Recognition of the Pseudomonas toxin RelE by a nanobody

The target was the addiction module toxin RelE from Pseudomonas: MSDIYIRYTDLAQSSLEDQVEHLSLYQDFTQAMLRVSNLIDTIQDKLLSAPLGYPISPQLSDLGVLHYRELNTDGYRVFYEIVEADNAIVVKLVLGSKQSVESALIRYCLLQPI

The starting design was a 126-residue nanobody: QVQLVESGGGLVQPGGSLRLSCAASGFTFDDNDIKGMGWFRQAPGQGLEAVAAIYWLLNLKYYADSVKGRFTISRDNSKNTLYLQMNSLRAEDTAVYYCAAGRRFNPGDPGAFDYWGQGTLVTVSS

Backbone model:
Amino acid sequence: MSDIYIRYTDLAQSSLEDQVEHLSLYQDFTQAMLRVSNLIDTIQDKLLSAPLGYPISPQLSDLGVLHYRELNTDGYRVFYEIVEADNAIVVKLVLGSKQSVESALIRYCLLQPI
Amino acid sequence: QVQLVESGGGLVQPGGSLRLSCAASGFTFDDNDIKGMGWFRQAPGQGLEAVAAIYWLLNLKYYADSVKGRFTISRDNSKNTLYLQMNSLRAEDTAVYYCAAGRRFNPGDPGAFDYWGQGTLVTVSS
Repeated sequence: MSDIYIRYTDLAQSSLEDQVEHLSLYQDFTQAMLRVSNLIDTIQDKLLSAPLGYPISPQLSDLGVLHYRELNTDGYRVFYEIVEADNAIVVKLVLGSKQSVESALIRYCLLQPI
Repeated sequence: QVQLVESGGGLVQPGGSLRLSCAASGFTFDDNDIKGMGWFRQAPGQGLEAVAAIYWLLNLKYYADSVKGRFTISRDNSKNTLYLQMNSLRAEDTAVYYCAAGRRFNPGDPGAFDYWGQGTLVTVSS
């Protein structure tokens, strides 16, 4: 039986770390970490249950990124793809519901090592 | 079988330093089943207190307010070992220190950790 697994890109990890930092402005750091840890558990459960269950992202398609799907859960948008060669679900970026995708790509692209 | 073995405890004067080690076996730190590891301590007559933890997926480290700026948690995947560097030690840091690992991550809750070491005693006294 296939052992499909989930992994997170460096960008996805950075965006999740930024969610913890953002939440920490409004609540205790431990509570912010727990909330994001619970979000990650939910992402894993939903994507492993239905890898193809969520639509291709209209927002990323408008920016020319045509292969990523979008899961919306708990007030977050989760952009991912399936890499069949690796039997993997690859989470690419996680944003809050009100964050701009274009602004997020500029922010994270400008912060990535070249 | 998962096992955690602490070492590096002992007697130190206030203001001194110690480095605790936790040797892990039965899993590797890239094991998807373990979500994080941490250090807890128990002073005489007290309950368990969370000291520091690492969430494996994200580069996030938790520190109790009482140890922030003095203690540093780290890991060495090649040696399968978790560390706690303790600087500027105080009498109130005297405790048995436990290494723990969990299949879920809740750094302040000892109940979230599934595997525990035997403990190593740290005594801070003049």

All structures and binding outcomes described here were computed, and none was measured. Numbering is sequential along each chain rather than by an antibody scheme, and residues belong to the binder unless assigned to the target.

The starting design lay against a mostly helical surface. In CDR2, Y55 rested on target I40, L57 on target Y8, Q13 and I40, and L58 on target Q13, L16, E17 and I40. N59 made a backbone hydrogen bond to target E17, L60 met target E17 and V20, and Y62 covered target T30 and M33. In CDR3, R104 formed a salt bridge with target D41, F105 lay against target M33 and made a backbone hydrogen bond to target S37, and N106 touched target L34. Each mutant was made from the running best, initially this design.

1. L57->M/Y62->F replaced a leucine touching target Y8, Q13 and I40 and a tyrosine touching target T30 and M33. Compared with the running best, the mutant showed a large loss of predicted affinity. No reliable pose emerged. Methionine's flexibility or the missing hydroxyl may have been costly, but their effects could not be separated.

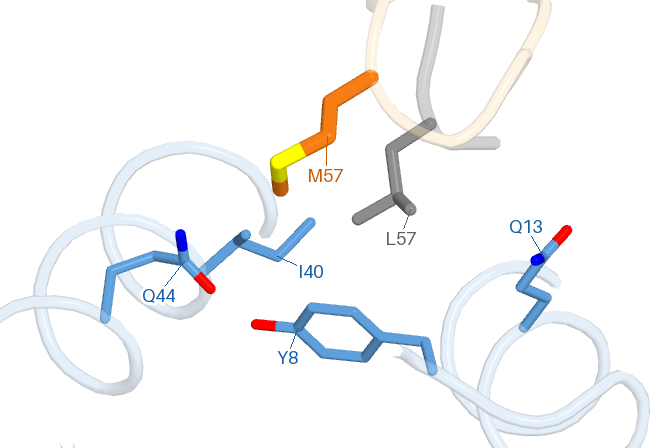
L57->M, with the old side chain in gray, the new one in orange and target Y8, Q13, I40 and Q44 in blue. The close-ups each come from a single predicted structure, whose polar contacts are dashed; some don't hold up in repeat predictions, and the text doesn't count them.

2. L58->S/P107->G changed the leucine lying against target Q13, L16, E17 and I40, and a CDR3 proline that grazed target T30. The mutant was expected to bind far less avidly than the running best. Its placement was uncertain. Serine offers little nonpolar surface, and glycine may have loosened the loop.

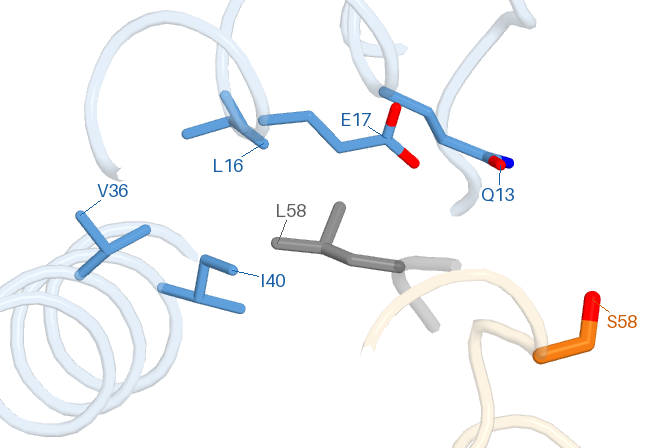
L58->S, overlaid on the earlier pose, with target Q13, L16, E17 and I40.

3. L57->Y/F105->Y altered the leucine beside target Y8, Q13 and I40 and the phenylalanine at target M33 and S37. Predicted affinity declined steeply from the running best. The new contacts could not be established. A ring may have crowded position 57, or the added hydroxyl at 105 may have lacked a partner.

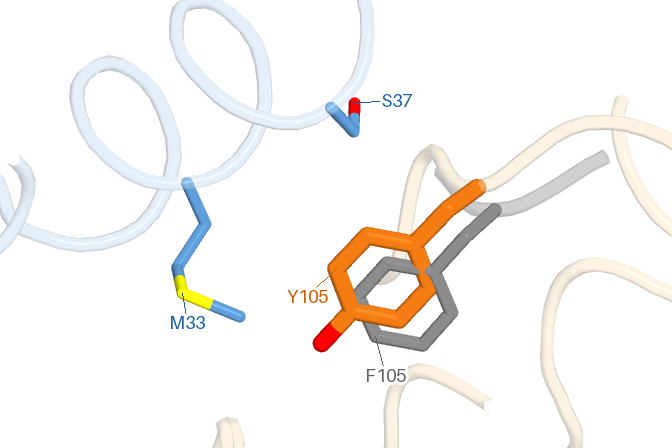
F105->Y beside target M33 and S37.

4. Y55->T/L58->G exchanged two residues that shared target I40, the leucine also reaching target Q13, L16 and E17. In the calculations, the pair appeared to compromise binding severely. No dependable complex was found. Both replacements removed bulk, plausibly leaving the hydrophobic surface around target I40 poorly covered.

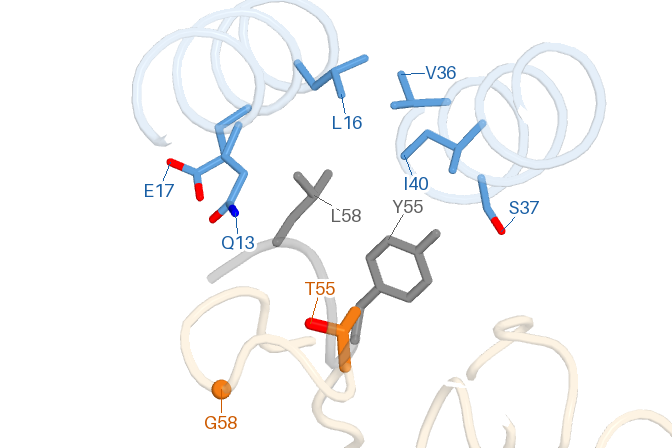
Y55->T/L58->G, overlaid on the earlier pose, with target Q13, L16, E17, S37 and I40.

5. L58->R/P107->N replaced the leucine spanning target L16 and I40 and the proline near target T30. Relative to the running best, this binder lost much of its computed affinity. It could not be positioned reliably. Arginine may have brought charge onto nonpolar surface, while asparagine would have relaxed the backbone restraint of proline.

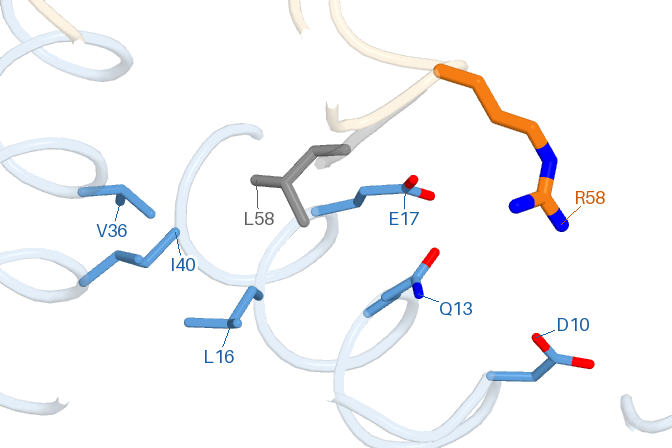
L58->R, overlaid on the earlier pose, with target D10, Q13, L16, E17 and I40.

6. Y55->P/L58->N changed the tyrosine on target I40 and the leucine on target Q13, L16, E17 and I40. The mutant was predicted to bind much less avidly than the running best. Its binding geometry remained unresolved. Proline could have distorted CDR2, and asparagine, although close to leucine in size, is costly to bury without hydrogen bonds.

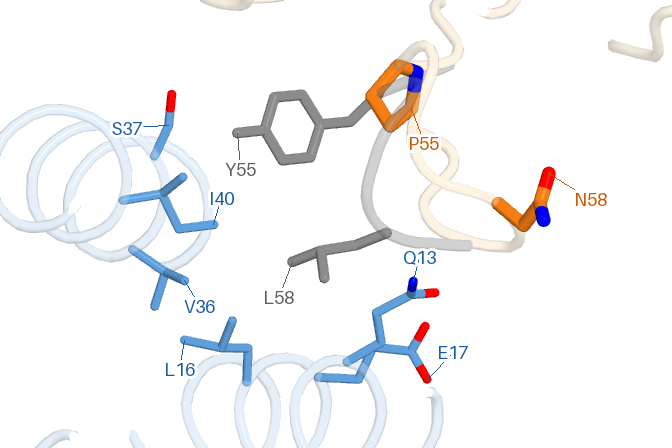
Y55->P/L58->N, overlaid on the earlier pose, with target Q13, L16, E17, S37 and I40.

7. L58->E/L60->I altered two leucines that met target E17, the second also touching target V20. The prediction was a sharp decline from the running best. No trustworthy pose resulted. Repulsion between the new glutamate and target E17 was one possible cause, and the different branching of isoleucine another.

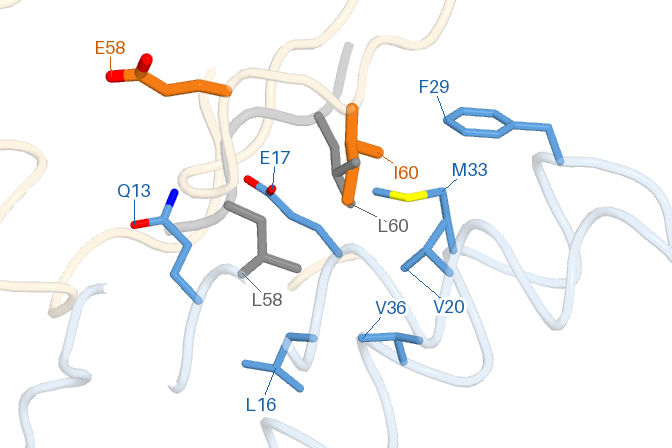
L58->E/L60->I among target Q13, L16, E17, V20, F29 and M33.

8. K35->V/N59->E replaced a CDR1 lysine that brushed target Q44 and the asparagine with a backbone hydrogen bond to target E17. As modelled, the pair appeared to weaken binding greatly. The interface was left undefined. A backbone bond can survive a replacement, but glutamate may have changed the turn or been repelled by target E17, and a cost from valine could not be excluded.

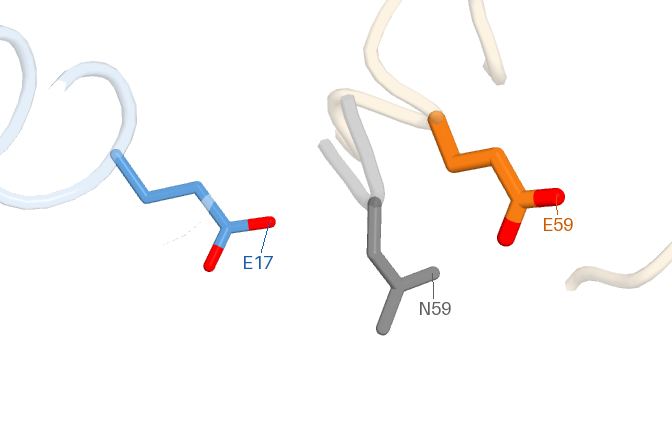
N59->E beside target E17.

9. K61->Y/P107->L changed two peripheral residues, in light contact with target F29 and T30 respectively. Against the running best, the mutant showed a large loss of predicted affinity. No convincing pose was obtained, and such faint original contacts did not explain the loss. An effect on loop shape was possible.

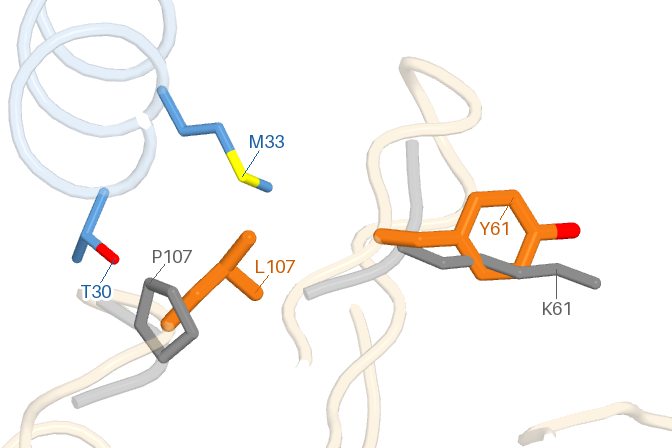
K61->Y/P107->L, overlaid on the earlier pose, with target T30 and M33.

10. L58->I/R104->L exchanged the leucine against target L16 and I40 and the arginine paired with target D41. This binder was expected to hold the target far less avidly than the running best. Its contacts were uncertain, but leucine at 104 could not have kept the salt bridge. Isoleucine may also have fitted poorly at 58 despite being hydrophobic.

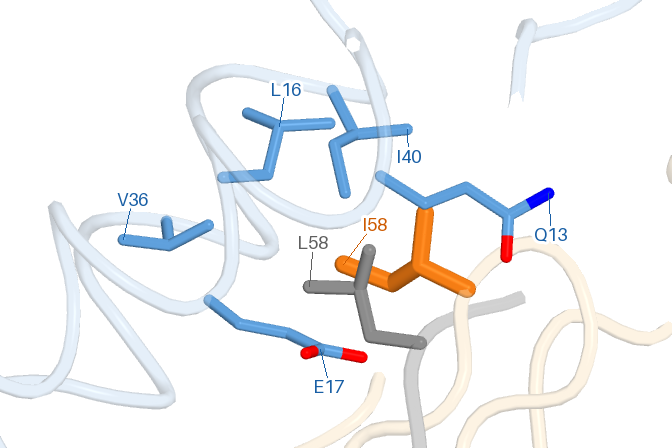
L58->I among target Q13, L16, E17, V36 and I40.

11. Y55->R/L58->F replaced the tyrosine on target I40 and the leucine on target Q13, L16, E17 and I40. Computed affinity declined from the running best. R55 kept contact with target I40 and added a salt bridge to target D41, while F58 lay against target Y8, Q13, L16 and I40. Elsewhere, L60 lost its packing against target E17, and both Y62 and F105 lost theirs against target M33. The new side chains may have shifted the binder enough to outweigh their local gains.

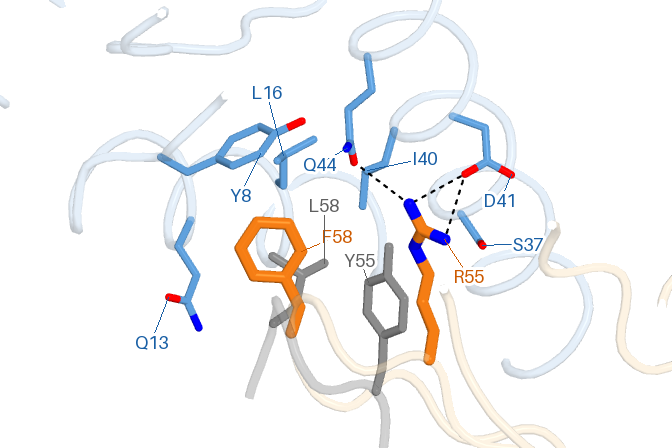
Y55->R/L58->F with target Y8, Q13, L16, I40 and D41.

12. L58->D/F105->L altered the leucine beside target L16 and E17 and the phenylalanine at target M33 and S37. By calculation, the replacements appeared to impair binding severely. No reliable arrangement was found. Aspartate would have put a short, charged group near an acidic residue, and leucine may have covered target M33 less well than a ring.

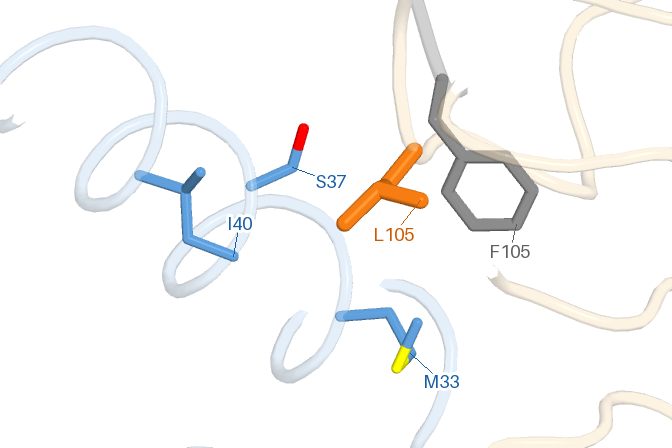
F105->L beside target M33, S37 and I40.

13. L58->I/N59->W changed neighbours that both engaged target E17, one through packing and the other through a backbone hydrogen bond. Compared with the running best, still the starting design, the mutant showed a large drop in modelled affinity. Its pose was doubtful. A beta-branched residue next to a bulky indole may have strained the CDR2 turn.

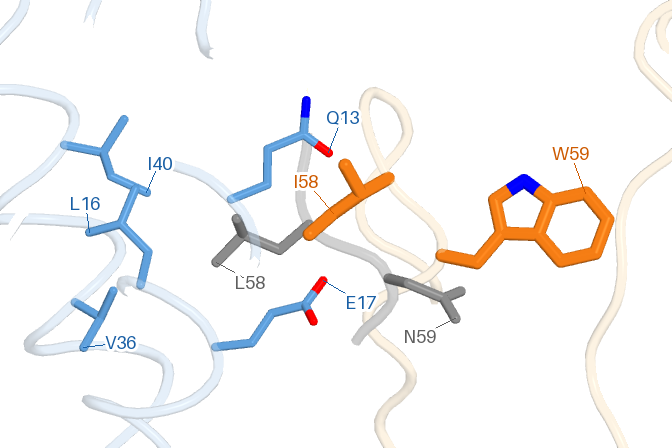
L58->I/N59->W, overlaid on the earlier pose, with target Q13, L16, E17 and I40.

14. D33->A/A112->V replaced residues in CDR1 and CDR3, neither in steady contact with the target. The mutant was predicted to bind more avidly than the running best and took its place, so both replacements were carried forward. Neither new residue made a steady contact, while L60 lost its packing against target E17 and Y62 against target M33. The contacts therefore did not explain the gain. Removing a negative charge or better supporting a loop may have helped indirectly.

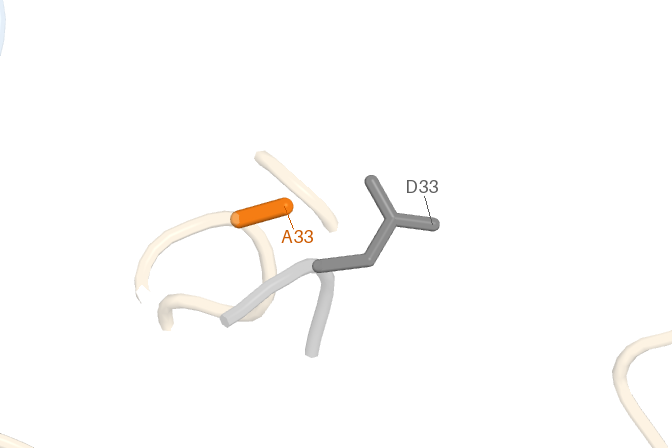
D33->A, with no target residue near enough to be drawn.

15. L58->W/P107->K changed the leucine, now resting on target Q13, L16 and E17, and the proline that skimmed target T30. Predicted affinity fell far below that of the new running best. The complex could not be modelled with confidence. Tryptophan may have been too large for the site, and losing proline may have made CDR3 more mobile.

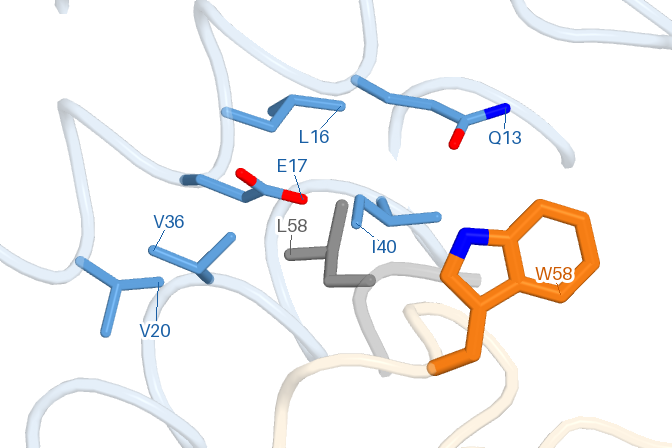
L58->W, overlaid on the earlier pose, with target Q13, L16, E17, V20 and I40.

16. Y55->W/L58->F enlarged the residue on target S37 and I40 and the one on target Q13, L16 and E17. In the prediction, the pair appeared to compromise binding heavily. No dependable pose emerged. Since F58 had been accommodated alongside R55, though with a predicted loss, the two larger aromatic groups may have been harder to fit together.

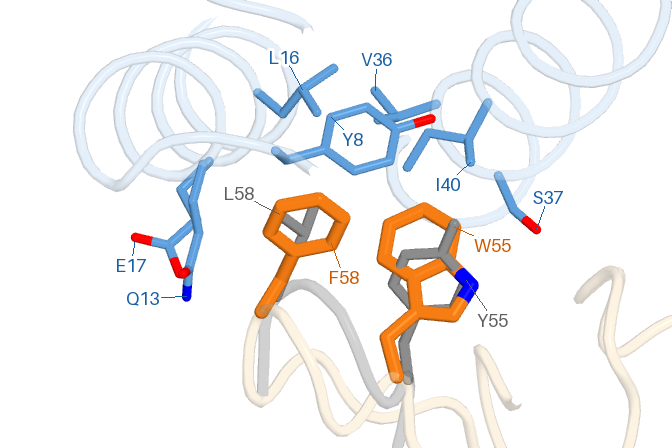
Y55->W/L58->F with target Y8, Q13, L16, E17, S37 and I40.

17. K35->V/L58->N replaced the lysine at the edge of target D41 and Q44 and the leucine on target Q13, L16 and E17. Relative to the running best, this binder showed a large loss of computed affinity. Its placement was unresolved. A polar amide probably suited target L16 poorly, although valine could also have contributed.

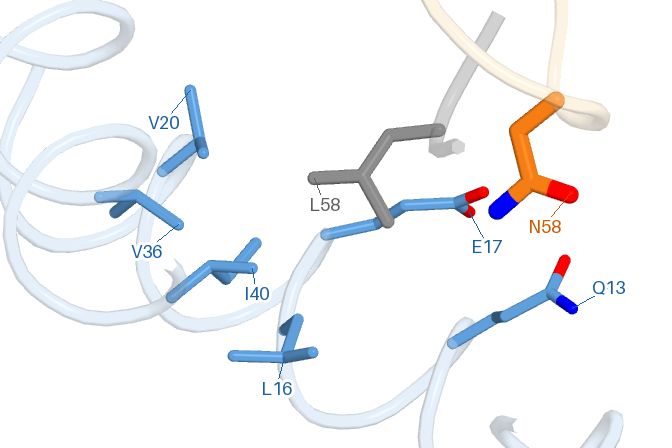
L58->N, overlaid on the earlier pose, with target Q13, L16, E17, V20 and I40.

18. K35->L/W56->L changed the same lysine, lightly touching target D41 and Q44, and a CDR2 tryptophan with no persistent target contact. The mutant was predicted to bind far more avidly than the running best and succeeded it. L35 only grazed target I40, D41 and Q44, and L56 made no steady contact. However, N32 gained packing against target Y8 and a backbone hydrogen bond to target Q44, and Y62 regained its packing against target T30. The replacements may have let CDR1 settle closer to the target. Neither could be credited alone, and the losses in both K35->V mutants showed that removing this charge did not guarantee a gain.

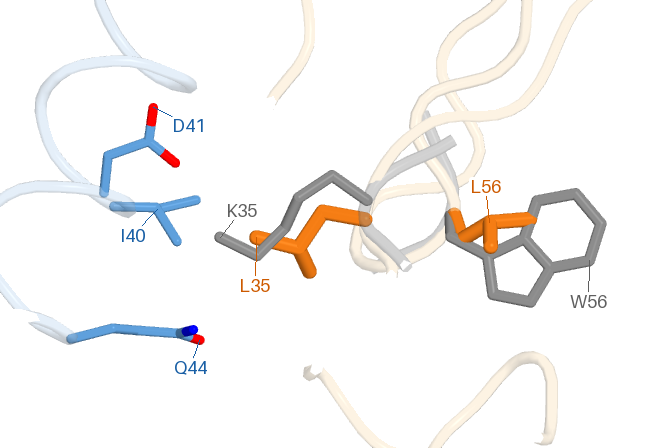
K35->L/W56->L with target I40, D41 and Q44.

The best design overall carried D33->A/K35->L/W56->L/A112->V and was predicted to bind far better than the start, with a confidently modelled interface.

Its sequence was: QVQLVESGGGLVQPGGSLRLSCAASGFTFDDNAILGMGWFRQAPGQGLEAVAAIYLLLNLKYYADSVKGRFTISRDNSKNTLYLQMNSLRAEDTAVYYCAAGRRFNPGDPGVFDYWGQGTLVTVSS

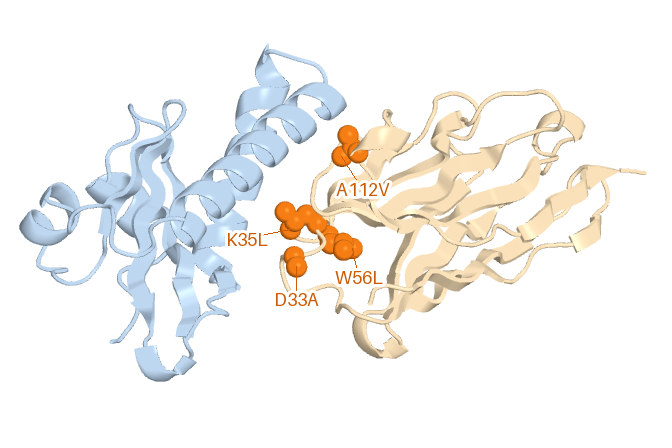
The final complex, with the target in pale blue, the binder in pale orange and the side chains that differ from the start as orange spheres.

The predictions favored a binder that kept a hydrophobic CDR2 face. Tyrosine at 55 covered target S37 and I40, leucine at 57 met target Y8, Q13 and I40, leucine at 58 met target Q13, L16 and E17, and leucine at 60 met target V20, F29 and M33. Y62 added contact with target T30. CDR3 supplied a positive charge at 104 for target D41, an aromatic ring at 105 for target M33 and S37, and N106 against target L34. In CDR1, the small polar N32 lay on target Y8 and made hydrogen bonds to target Q44 and the backbone of target I6.

The predictions disfavored every mutant that replaced L58, whether with a smaller, polar, charged, beta-branched or aromatic residue, and every one that replaced Y55, L57, N59, F105 or P107. Because replacements always came in pairs, these were trends rather than isolated effects. The predicted gains came from aliphatic residues at 33, 35, 56 and 112, which touched the target faintly if at all. For this surface, the calculations thus favored preserving the contact side chains and adjusting the loop residues around them.